Side-chain swaps in a nanobody against a DUF4625 protein

The surface covered by the nanobody was a stretch of strands and adjoining loops on a DUF4625 domain-containing protein from Saprospirales, rich in histidine, threonine and acidic residues. All structures and effects described here came from computation, and none was measured in the laboratory.

The target sequence, possibly a single domain of the protein, was: MFTIAACHDHNHEDDTTAPAATIHTPTENESVSGEVHIEITVTDESLHEMEVKVTKDSDGSTLYEDTPSVHDKTEYDFHEHFTPVLTEETPVTLTVTVSDHSDHTTTKTVKFKVKP

The starting nanobody was: EVQLVESGGGLVQPGGSLRLSCVGSGRTSSIHFVGWYRQAPGQEPEFLARIFVTGGFSYADSVKGRFTISRDLAKSTVYLQMDYLKPEDTAVYYCNAYIREDKDEAWGQGTQVTVSS

Predicted structure:
């Protein structure tokens, strides 16, 4: 409801729609034992780029990173799993960034914990 | 076209136990995972536990050690065993299922759990 600065786009576009992203797992405040499962659905009229990243909350270091090819798709399902090498229960953040060819970007985050 | 029905809720005293059931019908072989959530009045929904078709599971930190998720594949049923219940566990409890082919989640109607002395 903000975005007055975006109003000089060509006015007849009544829906300035950023990509939609749904993270099905992990869920906020989940404590995952060992293996992390990531299930994400993204949609847009024309997807451009997508990044899936899991980082440690303590220092921002990367535990998992993927940039799947989504260019020009209208829909993409991401499903992957990984087992991070950790020695203690670790707070982490999943960050999903997805963009379209109209320069819209959606970023979603989920904070959870991984228990080795 | 998966339907989920929760049952097993009710009134229980603090320290008590309940077992919730989530019975699936329809194309249950398409389910990739089943989860439990709860929502208290005036609160956002809270994730509790998840079990994958492969047998993996996880829990919310707030219920770890008190709640146990399990399943009976022959009955198409997922259970949530809740032990050492506290008044703060009072909520409507929902199960959901993710069907990857549908890229969507099916939800049950919920079952009320009330923990009160």
């Amino acid at each position: 409801m903000f975005t007055i600065a975006a109003c000089h786009d060509h006015n007849h576009e009544d829906d300035t729609t950023a990509p939609a992203a749904t993270i099905h797992t992990p869920t906020e405040n989940e404590s995952v034992s060992g293996e992390v499962h990531i299930e994400i659905t993204v949609t847009d009229e024309s997807l451009h780029e997508m990044e899936v990243k899991v980082t440690k909350d303590s220092d921002g270091s990367t535990l998992y990173e993927d940039t799947p090819s989504v260019h020009d798709k209208t829909e993409y399902d991401f499903h992957e799993h990984f087992t991070p090498v950790l020695t203690e229960e670790t707070p982490v953040t999943l960050t999903v960034t997805v963009s379209d060819h109209s320069d819209h970007t959606t970023t979603k985050t989920v904070k959870f914990k991984v228990k080795p | 076209e998966v339907q989920l029905v929760e049952s097993g809720g009710g009134l229980v005293q603090p320290g008590g136990s309940l077992r919730l059931s989530c019975v699936g019908s329809g194309r249950t072989s398409s389910i990739h995972f089943v989860g439990w959530y709860r929502q208290a009045p005036g609160q956002e929904p809270e994730f509790l536990a998840r079990i994958f078709v492969t047998g993996g599971f996880s829990y919310a930190d707030s219920v770890k050690g008190r709640f146990t998720i399990s399943r009976d594949l022959a009955k198409s049923t997922v259970y949530l065993q809740m032990d050492y219940l506290k008044p703060e566990d009072t909520a409507v409890y929902y199960c959901n299922a993710y069907i990857r082919e549908d890229k969507d989640e099916a939800w049950g109607q919920g079952t009320q759990v009330t923990v009160s002395s």

Residues are numbered sequentially along each chain, without an antibody numbering scheme. Each step changed the nanobody and was compared with the working design, the best obtained up to that point.

The first step, Arg50Pro, replaced a CDR2 arginine that hydrogen-bonded to target Thr25 and Thr27 and formed a salt bridge with Glu30. Predicted binding was reduced. The variant could not be placed reliably on the target, probably because proline offers neither a charge nor a hydrogen-bond donor.

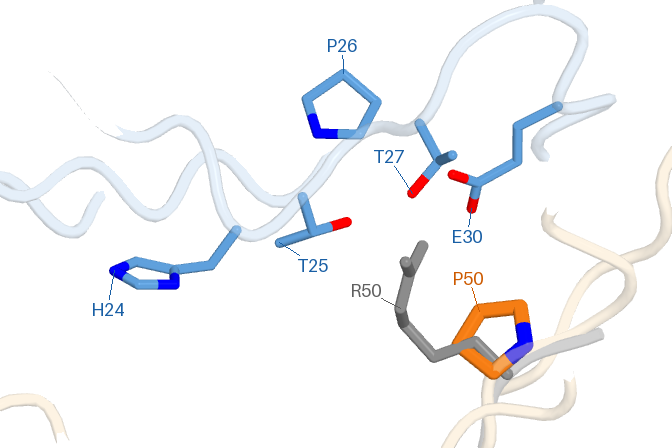
Arg50Pro overlaid on the earlier pose near target Thr25, Thr27 and Glu30, with the old side chain gray, the new one orange and target residues blue. In every panel, a dashed line is a polar contact in that particular model; some don't hold up in repeat predictions, and the text doesn't count them.

Tyr98Ile altered a CDR3 residue that lay against target His24 and Glu39. The modelled interface deteriorated. No dependable arrangement of the complex emerged, suggesting that a shorter, branched side chain could not stand in for the ring.

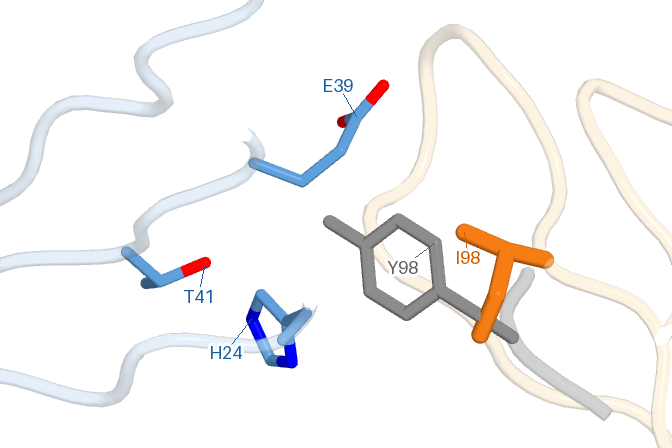
Tyr98Ile beside target His24, Glu39 and Thr41.

In CDR2, Ser58Glu exchanged a serine that hydrogen-bonded to target Glu30 and touched Val32. The variant scored below the working design. Its position on the target was uncertain, but a carboxylate placed beside Glu30 would be expected to repel it.

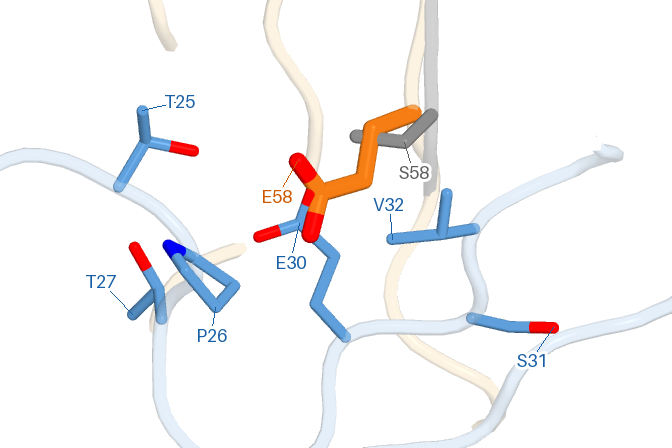
Ser58Glu overlaid on the earlier pose near target Glu30, Ser31 and Val32.

Arg100Ser removed a CDR3 arginine that paired with target Glu39 and rested against His79. This swap was predicted to diminish binding. The model did not settle on a binding mode, plausibly because serine is too short and lacks the charge to replace the salt bridge.

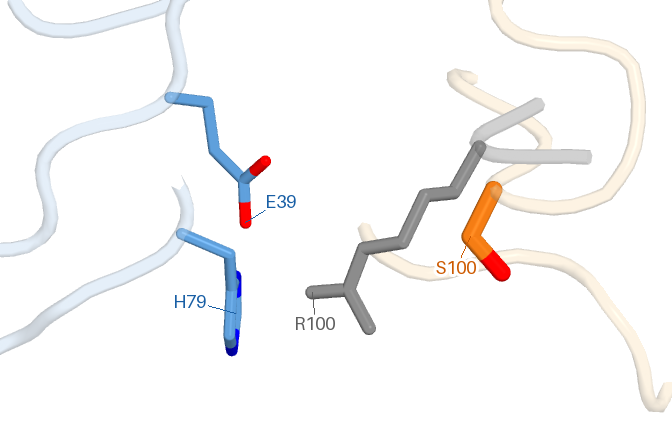
Arg100Ser with target Glu39 and His79.

Tyr98Ser returned to the ring that covered target His24 and Glu39. Predicted binding was reduced, and the complex was again poorly defined. A hydroxyl without the ring's reach and surface was apparently insufficient.

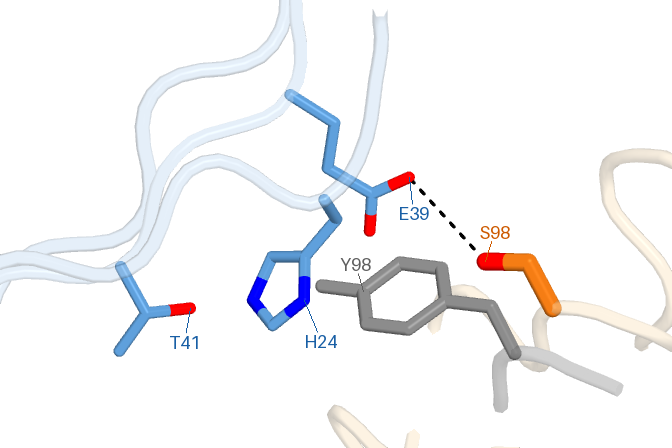
Tyr98Ser near target His24, Glu39 and Thr41.

The next step was Phe33Trp + Arg50Lys + Phe52Trp. Phe33, in CDR1, lay on target His24 and Thr25, while Phe52, in CDR2, lay on Thr25 and His37, and Arg50 engaged Thr25, Thr27 and Glu30. The modelled interface deteriorated, leaving no trustworthy geometry. The larger rings may have crowded Thr25, although this step could not separate the swaps.

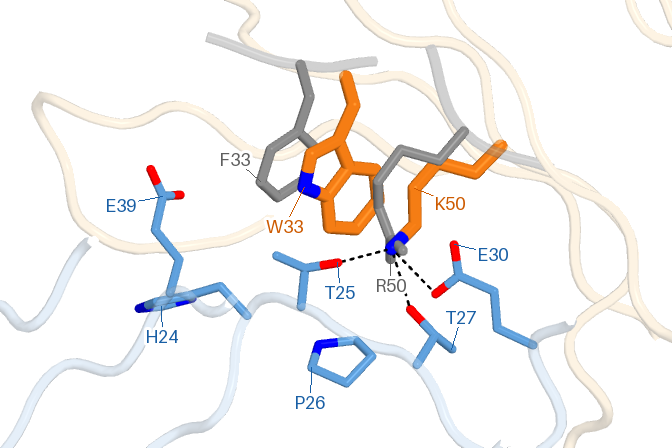
Arg50Lys and Phe33Trp around target His24, Thr25, Thr27 and Glu30.

Tyr98Val put a small hydrophobic residue in place of the tyrosine against target His24 and Glu39. It scored below the working design and could not be positioned with confidence. Together with isoleucine and serine, it suggested that this site needed a large, flat side chain.

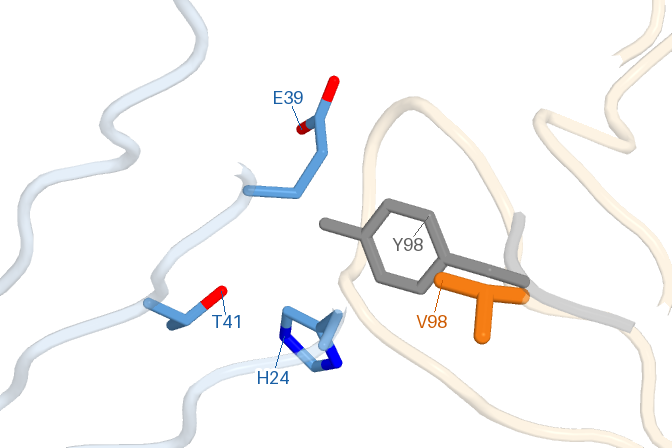
Tyr98Val overlaid on the earlier pose beside target His24, Glu39 and Thr41.

Arg50Lys was then made alone, at the arginine that bonded to target Thr25, Thr27 and Glu30. Predicted binding was improved, and the variant became the working design. Lysine kept the hydrogen bonds to the threonines and the salt bridge, though the packing against Thr25 disappeared, as did a backbone hydrogen bond from framework Asp61 to target Asn29. These contacts did not explain the gain, but the result pointed to one or both tryptophans as the problem in the earlier combination.

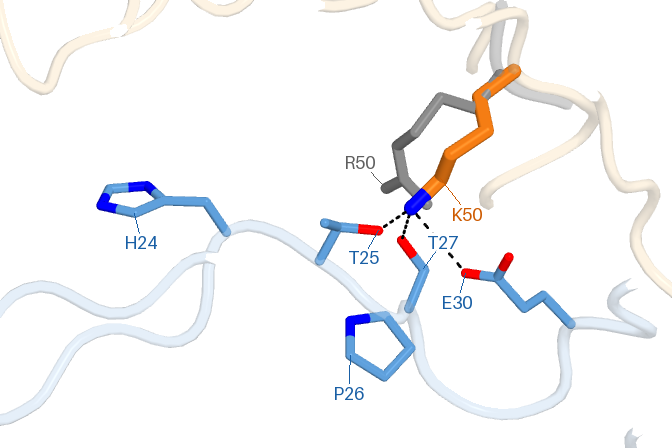
Arg50Lys among target Thr25, Thr27 and Glu30.

Gly56Gln added a side chain at a CDR2 position that had no persistent contact with the target. The modelled interface improved greatly, and the swap was carried forward. Gln56 hydrogen-bonded to the backbone of target Ser33 and Glu35 and also to His37. Elsewhere, nanobody Tyr37 came to rest on Thr27 and Lys50 on Glu30, while Ser58 lost touch with Val32. The long amide, able to donate and accept hydrogen bonds, probably secured polar groups that glycine had left unused.

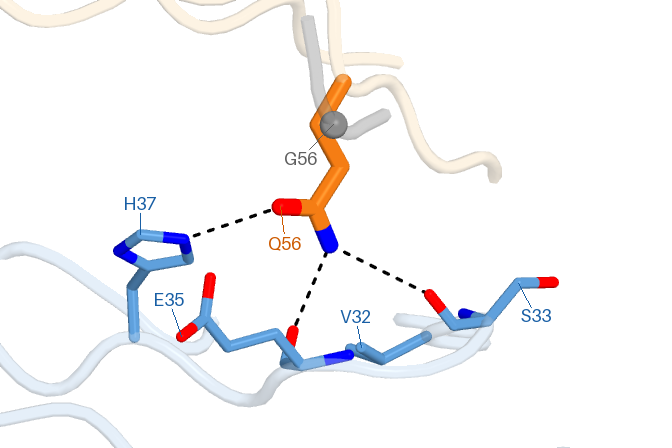
Gly56Gln with target Ser33, Glu35 and His37.

Phe33Asn + Lys50Tyr + Tyr59Thr changed the ring on target His24 and Thr25, the lysine at Thr25, Thr27 and Glu30, and a CDR2 residue whose backbone paired with that of Ser31. The combination scored far below the working design. No credible complex was obtained. Losing both the ring and the positive charge was a likely cause, but no single swap could be blamed.

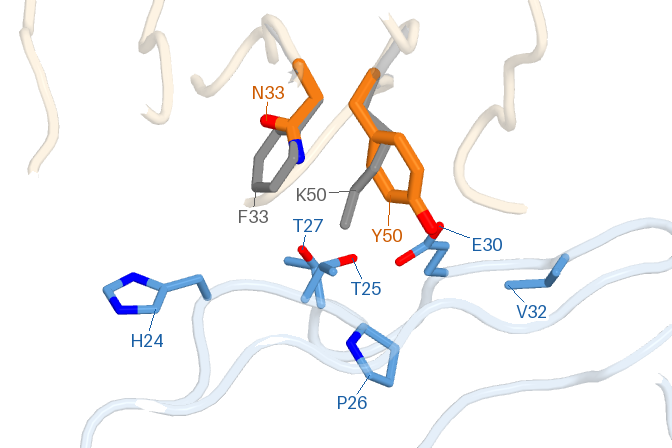
Lys50Tyr and Phe33Asn overlaid on the earlier pose near target His24, Thr25, Thr27 and Glu30.

Phe33Tyr added a hydroxyl to the ring lying on target His24 and Thr25. The swap was predicted to diminish binding. Tyr33 stayed against Thr25 and hydrogen-bonded to the His24 backbone, but no longer packed on that residue. The new bond may not have repaid the lost packing and the cost of taking a hydroxyl out of water.

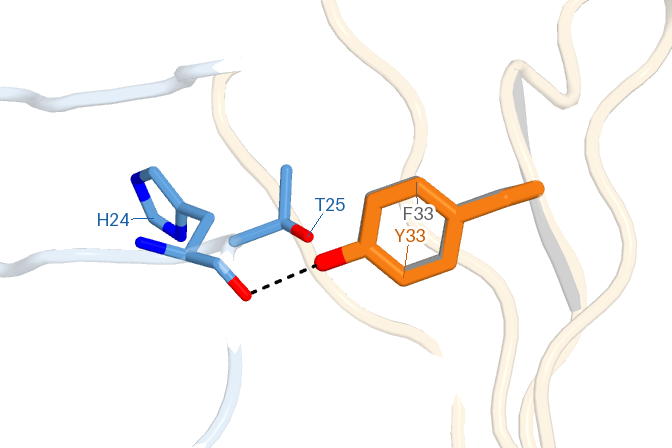
Phe33Tyr beside target His24 and Thr25, with the earlier nanobody overlaid on the new pose.

His32Tyr + Phe57Thr + Lys103Ser spanned all three CDRs. His32 had hydrogen-bonded to and lain against target Glu39, Phe57 had made no lasting contact, and Lys103 had formed salt bridges with Glu75 and Asp77. Predicted binding was improved, and all three swaps entered the working design. Tyr32 hydrogen-bonded to His37 and packed against Glu39 and His79, Thr57 stayed clear of the target, and Ser103 touched Thr41 and hydrogen-bonded to Asp77. Nanobody Tyr98 also gained a hydrogen bond to Glu39. A closer fit around Glu39 may have outweighed the lost salt bridges, but the credit belonged to the set.

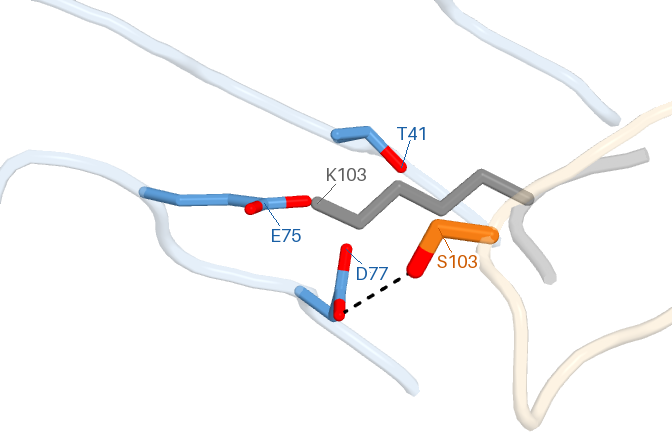
Lys103Ser with target Thr41, Glu75 and Asp77.

Ile99Gln changed a CDR3 residue that had no regular partner on the target. Predicted binding was essentially unchanged, and the swap was not kept. Glutamine found no partner either, which probably accounted for the indifference.

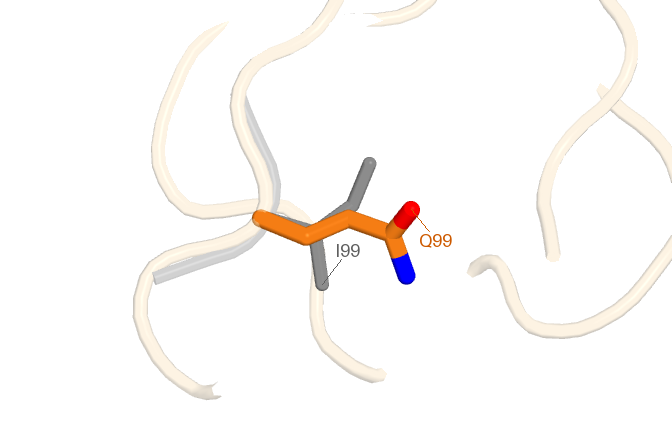
Ile99Gln, with no target residue near enough to be drawn.

Phe33Ser + Lys50Asp + Ser103Thr replaced the ring over target His24 and Thr25, the lysine paired with Glu30, and the serine at Thr41 and Asp77. The modelled interface deteriorated sharply, and the nanobody's placement became unreliable. Aspartate would be expected to repel Glu30 and serine to leave a gap at position 33, although their separate effects were unknown.

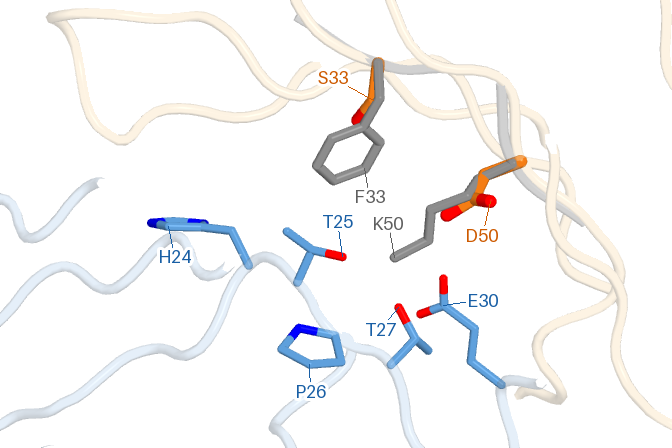
Lys50Asp and Phe33Ser overlaid on the earlier pose near target His24, Thr25, Thr27 and Glu30.

Tyr32Arg exchanged the CDR1 tyrosine that contacted target His37, Glu39 and His79. The variant scored about level with the working design, which was retained. Arg32 made no consistent contact, nanobody Tyr98 lost its hydrogen bond to Glu39, and Ser103 gained one to Glu75. The contacts of Tyr32 therefore seemed dispensable, weakening the case that they had driven the earlier gain.

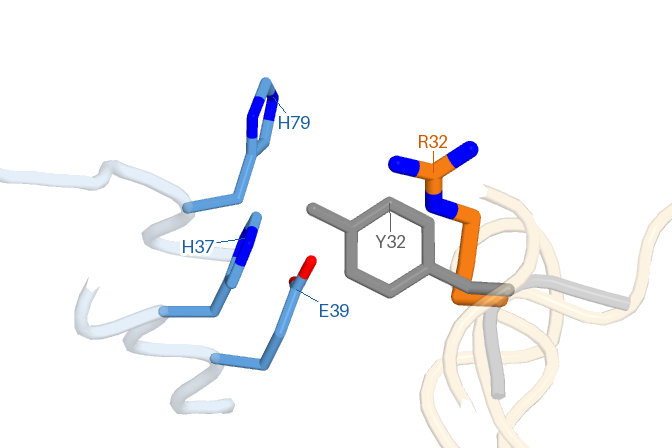
Tyr32Arg near target His37, Glu39 and His79.

Phe52Tyr + Ser103Lys + Glu105Leu altered the ring on target His37, the serine at Thr41 and Asp77, and a CDR3 glutamate that hydrogen-bonded to and touched His24. Predicted binding was effectively unchanged, so the set was not adopted. Tyr52 remained on His37 and added a hydrogen bond to Thr25, Lys103 restored the salt bridges to Glu75 and Asp77, and Leu105 made no stable contact. Nanobody Gln56 now packed against Glu35, while Tyr98 lost its hydrogen bond to Glu39. Gains and losses may have cancelled.

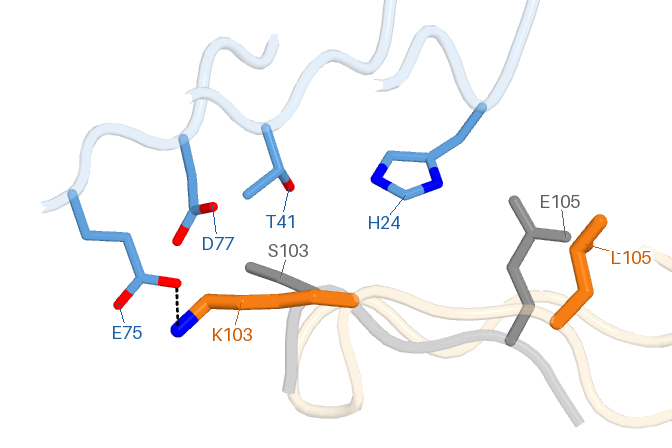
Ser103Lys and Glu105Leu with target His24, Thr41, Glu75 and Asp77.

The best design overall carried His32Tyr + Arg50Lys + Gly56Gln + Phe57Thr + Lys103Ser. It scored far above the starting nanobody, and its interface was predicted with confidence.

Its sequence was: EVQLVESGGGLVQPGGSLRLSCVGSGRTSSIYFVGWYRQAPGQEPEFLAKIFVTGQTSYADSVKGRFTISRDLAKSTVYLQMDYLKPEDTAVYYCNAYIREDSDEAWGQGTQVTVSS

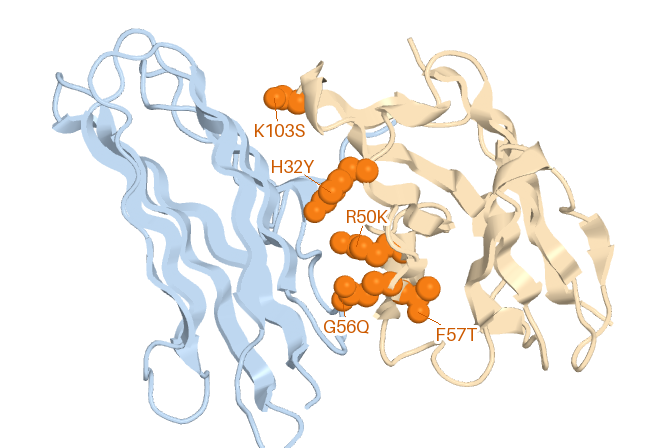
The final complex, with the target pale blue, the nanobody pale orange and side chains differing from the start as orange spheres.

The predictions favored a binder that met target Thr25, Thr27 and Glu30 with a positively charged donor at position 50, lysine in preference to arginine, and kept the small Ser58 beside Glu30. They favored glutamine at 56, reaching the loop backbone at Ser33 and Glu35 and the neighboring His37, which gave the largest modelled gain. Target His24, Thr25 and Glu39 were best covered by the rings of Phe33 and Tyr98, with Arg100 supplying a countercharge to Glu39. Positions 32 and 99 appeared more tolerant, and salt bridges from 103 to Glu75 and Asp77 seemed optional. The predictions argued against an acid near Glu30, proline at 50, smaller side chains at 98 or 100, and replacing Phe33, even with a tyrosine that added a hydrogen bond.